Q: What chemical problem does this site pose?

A: The target, a bacterial glycosyltransferase family 9 protein, mixes greasy patches with charged side chains and exposed backbone groups. A binder must cover the former while satisfying the latter. All structures and outcomes here come from computation, with no laboratory measurement behind them.

Q: Here is the target: MHRAEQWRALATAMGWDLPRFASESHGVRSGRRIVIHTGAGHPVRRWPIERYHALAARLRAEGWEPSLVDDTVSDLDTLVDVLSTADRFIGNDSGPGHLAALLDVPTFTIFGPQRPELFAPQHPDAAWIEGAPCEYKPCFDACRFAQPDCLLSLSVDSVWSRVQAWLARQPRT

And the starting design, a 78-residue helical minibinder: FSREFVRSLLEIFREFPDITMEDLDEFFRIYSLLYHGYRQRVEELGLSPEGERELERLFEEYLLEFAREFFEEARRER

Backbone model:
Amino acid sequence: MHRAEQWRALATAMGWDLPRFASESHGVRSGRRIVIHTGAGHPVRRWPIERYHALAARLRAEGWEPSLVDDTVSDLDTLVDVLSTADRFIGNDSGPGHLAALLDVPTFTIFGPQRPELFAPQHPDAAWIEGAPCEYKPCFDACRFAQPDCLLSLSVDSVWSRVQAWLARQPRT
Amino acid sequence: FSREFVRSLLEIFREFPDITMEDLDEFFRIYSLLYHGYRQRVEELGLSPEGERELERLFEEYLLEFAREFFEEARRER
Repeated sequence: MHRAEQWRALATAMGWDLPRFASESHGVRSGRRIVIHTGAGHPVRRWPIERYHALAARLRAEGWEPSLVDDTVSDLDTLVDVLSTADRFIGNDSGPGHLAALLDVPTFTIFGPQRPELFAPQHPDAAWIEGAPCEYKPCFDACRFAQPDCLLSLSVDSVWSRVQAWLARQPRT
Repeated sequence: FSREFVRSLLEIFREFPDITMEDLDEFFRIYSLLYHGYRQRVEELGLSPEGERELERLFEEYLLEFAREFFEEARRER
């Protein structure tokens, strides 16, 4: 038996297709669907909805197809279906972003009160933007201020600039 | 993560049809801390590709066990 055949048999037995599945987005990055999830478990992690609307408008002007989704989509199978068919994900530091990464969808995360080193979704093409520094970061949702200025400092322009750069990159293969 | 792991995790979620978005959010916050700690340790060890695959399988089993315990606890607290 040739080494190549032994290698293929071993990889199959070891679940070699599993890394294949993790990269099985199959380079269908040619699609233009972006799921924008506006929800989060805590209000201090939610970038303002009007800014998400403005971001979506800019994405449409560039030929992308954004769809806004929030926590009213609470049926898990429905959420998985929505995320699985997306070509890109944009959202808050929240559960849906991590789920998208597990489903092998590239993620862009808008971080306010938490550190990306701890909470960035695990995808090879993941990117993020962080808001203004805060002495109490990471506060674990226990913001001591009236509002999360770390998150609210993130303008549509600054987020748009980072999203454009991220969308222009080649996905890792 | 392996395709089988993702499938198994989704099956666990379906065992708890009353999962709220808050539960999912909390689960993934803990998951993220566990995963980043695991990845940092793996990189420090400098394992062979075979060693990394085996450790990943063990970590996946641990995460599935954690997921089941987490959602059982969340259900009991309701």

What does the binder change p.Ser32Gly do?

A: Ser32, in the binder's second helix, hydrogen-bonds to the backbone of target Leu118 and rests against target Phe119. The change is expected to hurt. Glycine only grazes Leu118 and the binder shifts, probably because a supporting side chain is gone. The starting design remains the current lead.

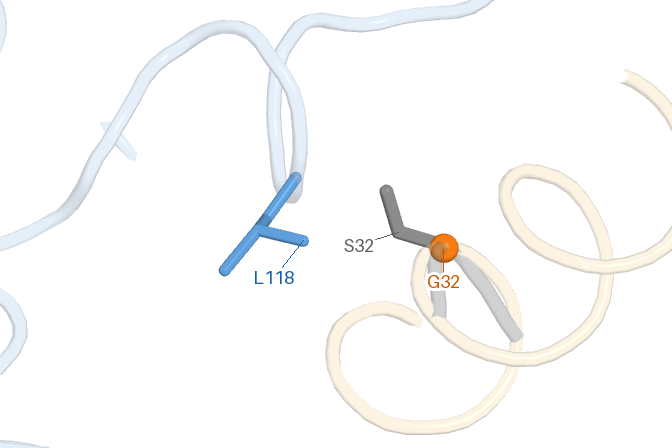
The p.Ser32Gly change beside target Leu118, with the old side chain gray, the new one orange and target residues blue. Dashes in these pictures mark polar contacts in a single prediction; some don't hold up in repeat predictions, and the text doesn't count them.

Q: What about p.Ser32Phe + p.Glu56Arg?

A: Ser32 has those same partners, while Glu56, in the third helix, has no steady target contact. This candidate is expected to hurt badly. Phe32 trades Leu118 and Phe119 for target His98 and Gln122, Arg56 pairs with target Glu24, and binder Phe1 leaves target Leu102. The ring may be too bulky, but the two changes cannot be judged separately.

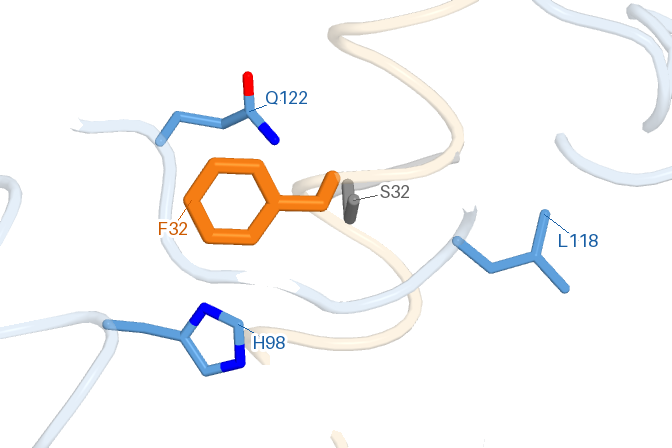
The p.Ser32Phe change with target His98, Leu118 and Gln122.

Q: And p.Asp25Asn?

A: Asp25, in the second helix, touches target Gly41, forms a salt bridge with Arg45 and hydrogen-bonds to the Gly95 backbone. Asparagine is expected to hurt. It keeps only the Gly95 bond, and the binder shifts. The two side chains are similar in shape, so the missing negative charge is the likely cause.

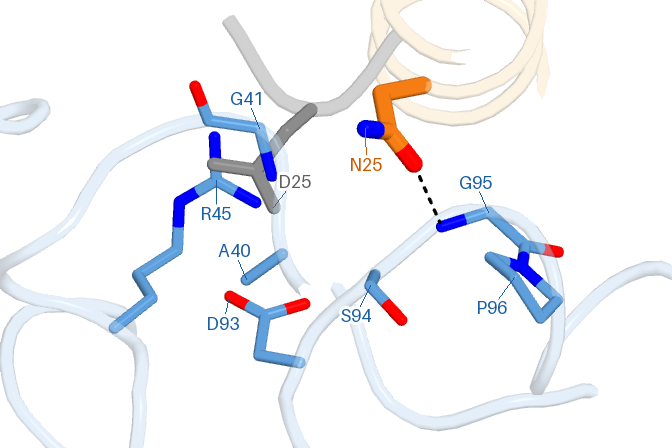
The p.Asp25Asn change among target residues including Gly41, Arg45 and Gly95.

Q: How does p.Ser32Tyr fare?

A: It replaces the serine that meets target Leu118 and Phe119, and is expected to hurt. Tyr32 hydrogen-bonds to target His98 and the Gln122 backbone but loses both original partners. New hydrogen bonds apparently cannot make up for an ill-fitting ring.

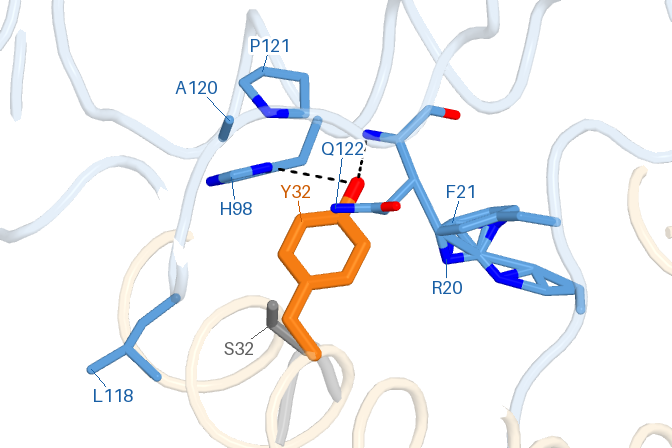
The p.Ser32Tyr change with target residues including His98, Leu118 and Gln122.

Q: What happens with p.Glu22Ala?

A: Glu22, in the second helix, just brushes target Gly41. The expected effect is neutral. Alanine has no steady partner, suggesting that the glutamate contributes little. The starting design is still the current lead.

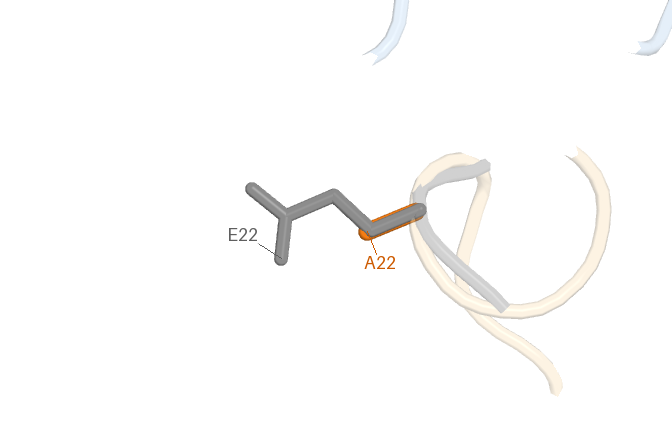
The p.Glu22Ala change, with no target residue near enough to draw.

Q: And p.Ile19Tyr?

A: Ile19, in the loop before the second helix, makes only glancing contact with target Ser74. This is expected to help, and the candidate becomes the current lead. Tyr19 hydrogen-bonds to the Ser74 backbone, and the binder settles differently: its Met21 gains target Ala40 and Gly41, while its Ser32 loses the bond to Leu118. The longer, polar side chain plausibly anchors the loop.

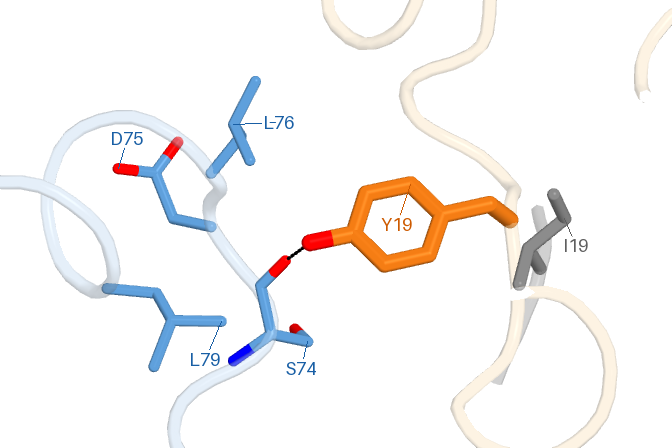
The p.Ile19Tyr change with target Ser74, Asp75, Leu76 and Leu79.

Q: What does p.Leu55Val do?

A: Leu55, in the third helix, has no lasting contact with the target. No real difference is expected. Valine makes no such contact either, which probably explains the tolerance, and the change is not kept.

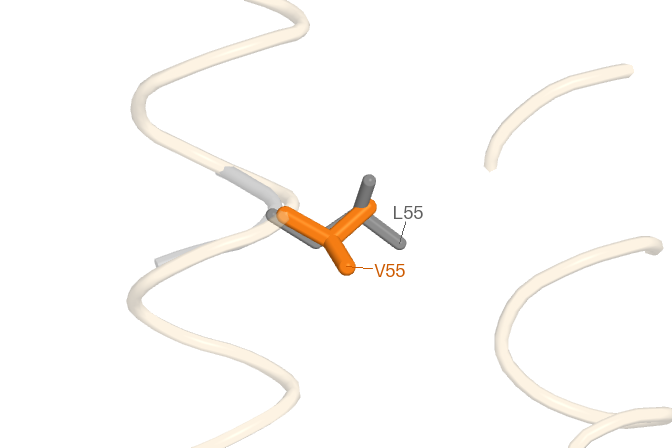
The p.Leu55Val change, with no target residue within drawing range.

Q: How about p.Glu77Arg?

A: Glu77, near the end of the third helix, skims target Arg3. Reversing its charge is expected to be neutral, so the current lead stands. Arg77 finds no steady partner, and the original contact was probably too marginal to matter.

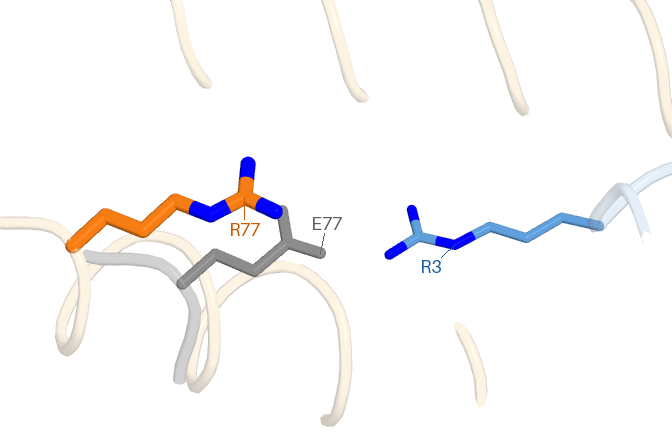
The p.Glu77Arg change with target Arg3.

Q: And p.Leu55Gln?

A: Again the leucine has no steady partner on the target. The change is expected neither to help nor to hurt, and is set aside. Glutamine also stays unengaged, so the interface seems indifferent to a greasy or polar side chain here.

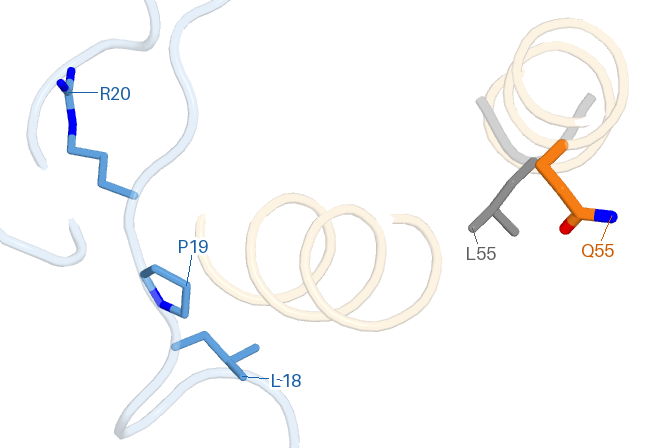
The p.Leu55Gln change with target Leu18, Pro19 and Arg20.

Q: What about p.Ser32Val?

A: In the current lead, Ser32 simply rests against target Phe119. Valine is expected to perform about equally, and serine stays. Val32 keeps Phe119 and adds target Gln122, though binder His36 loses its hydrogen bond to that glutamine. Glycine and both rings lose Phe119, albeit in the starting design, so a compact side chain that reaches it seems the best fit.

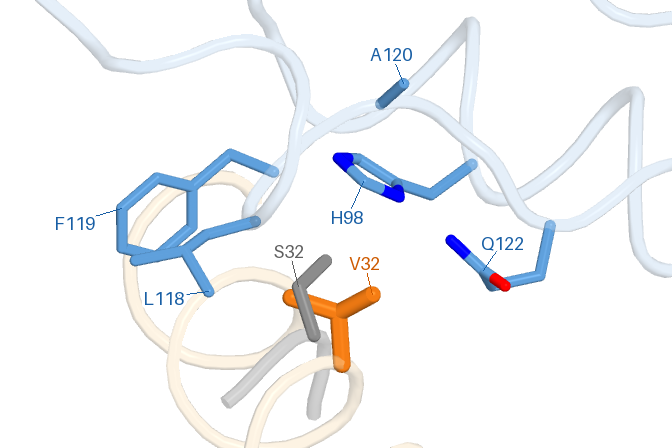
The p.Ser32Val change with target residues including Leu118, Phe119 and Gln122.

Q: What follows from p.Glu43Gly?

A: Glu43, late in the second helix, has no consistent target partner. Little change is expected, and glycine is not adopted. It has no partner either, and a new contact between binder Ile30 and target Trp7 brings no evident benefit.

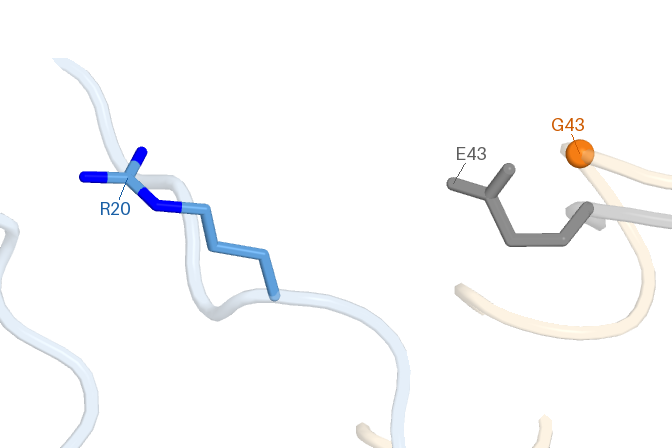
The p.Glu43Gly change with target Arg20.

Q: And p.Arg29Asp?

A: Arg29, in the second helix, lies against target Phe119 and forms a salt bridge with Asp141, but sits near the positive Arg45. The reversal is expected to help, giving a new current lead. Asp29 keeps Phe119, hydrogen-bonds to target Gln114 and takes over the Arg45 salt bridge from binder Asp25, which gains a hydrogen bond to target Ser94. Turning repulsion from Arg45 into attraction likely outweighs having the target's negative Asp93 and Asp141 nearby.

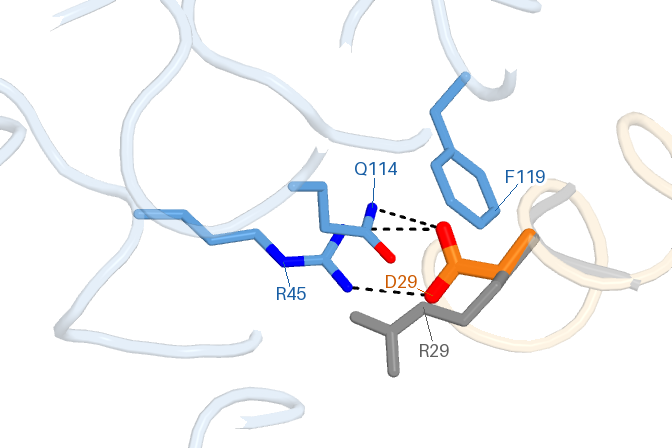
The p.Arg29Asp change with target Arg45, Gln114 and Phe119.

Q: What does p.Phe13Leu + p.Tyr62Leu do?

A: Phe13, in the first helix, leans on target Leu76, while Tyr62, in the third, has no steady target contact. Together the changes are expected to help, and both enter the current lead. Leu13 keeps Leu76 and Leu62 remains unengaged. Elsewhere, binder Val6, Ile30 and Leu33 gain target Leu102, Arg8 and Leu118, respectively. Smaller side chains may let the helices settle closer, but neither change can be credited alone.

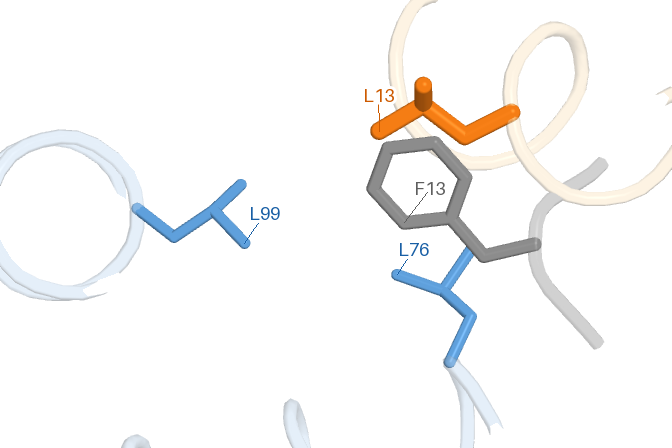
The p.Phe13Leu change with target Leu76 and Leu99.

Q: How does p.Arg39Gln fare?

A: Arg39, in the second helix, lies against target Phe21. The expected outcome is about even, so arginine stays. Gln39 loses Phe21, and binder His36 gives up its bond to the target's Glu117 backbone. New contacts, binder Glu22 with target His42 and His36 with target Pro19, may compensate.

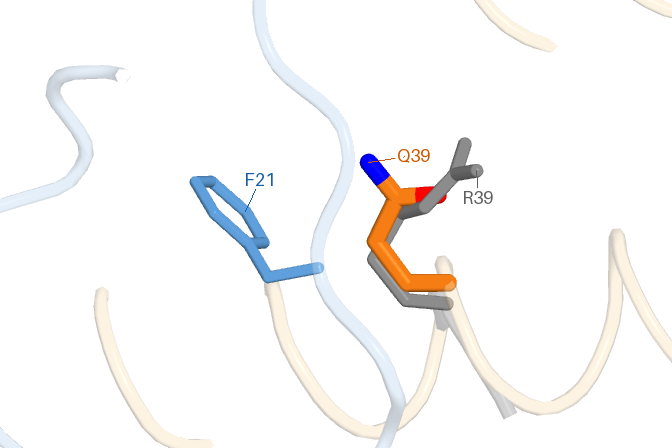
The p.Arg39Gln change with target Phe21.

Q: And p.Leu62Ala?

A: Leu62 has no steady hold on the target. Shortening it is expected to make little difference, and leucine is retained. Ala62 is also unengaged, while binder Ile30, Leu34 and Phe66 lose target Arg8, Ala11 and Trp7, respectively, and Glu22 gains target His42. The contacts do not clearly explain why those losses are tolerated.

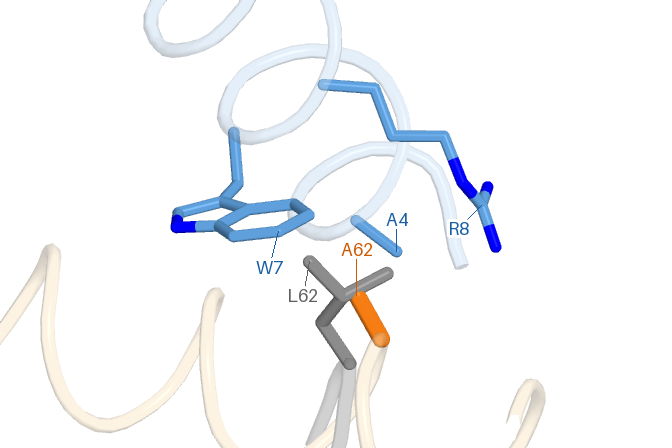
The p.Leu62Ala change with target Ala4, Trp7 and Arg8.

Q: Which design is best overall?

A: The one carrying p.Phe13Leu + p.Ile19Tyr + p.Arg29Asp + p.Tyr62Leu. It is predicted to be far better than the start, and its interface is modelled with confidence.

Its sequence is: FSREFVRSLLEILREFPDYTMEDLDEFFDIYSLLYHGYRQRVEELGLSPEGERELERLFEELLLEFAREFFEEARRER

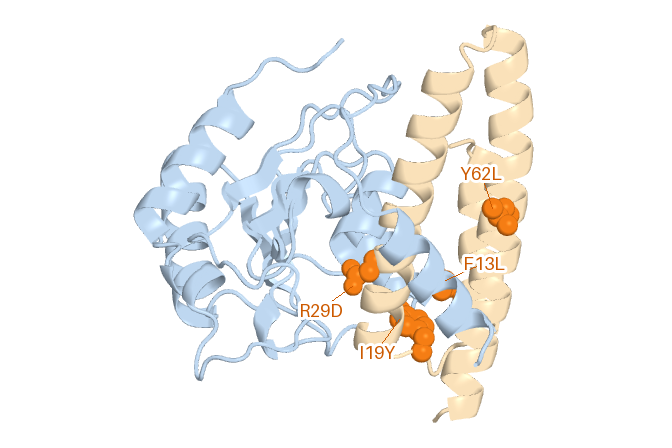
The final complex, with the target pale blue, the binder pale orange and side chains that differ from the start as orange spheres.

Q: What does this target want from a binder?

A: The predictions favor a second helix that combines greasy and acidic side chains. Binder Met21, Phe28 and Leu33 cover target Pro96, Leu99, Leu102, Leu118 and Phe119, while Leu10 and Leu13 from the first helix meet target Leu76. Binder Arg14 pairs with target Asp77, and His36 bonds to the target's backbone and Gln122. Of these, only position 13 is varied, so their roles rest on modelled contacts.

The candidates give firmer support to aspartates at binder positions 25 and 29, near target Arg45, a tyrosine at 19 that reaches the target's Ser74 backbone, and a compact serine or valine at 32. The paired leucines at 13 and 62 are also favored, while positions 22, 39, 43, 55 and 77 tolerate the replacements tried. The predictions argue against neutralizing Asp25, placing arginine at 29, and putting glycine or an aromatic ring at 32.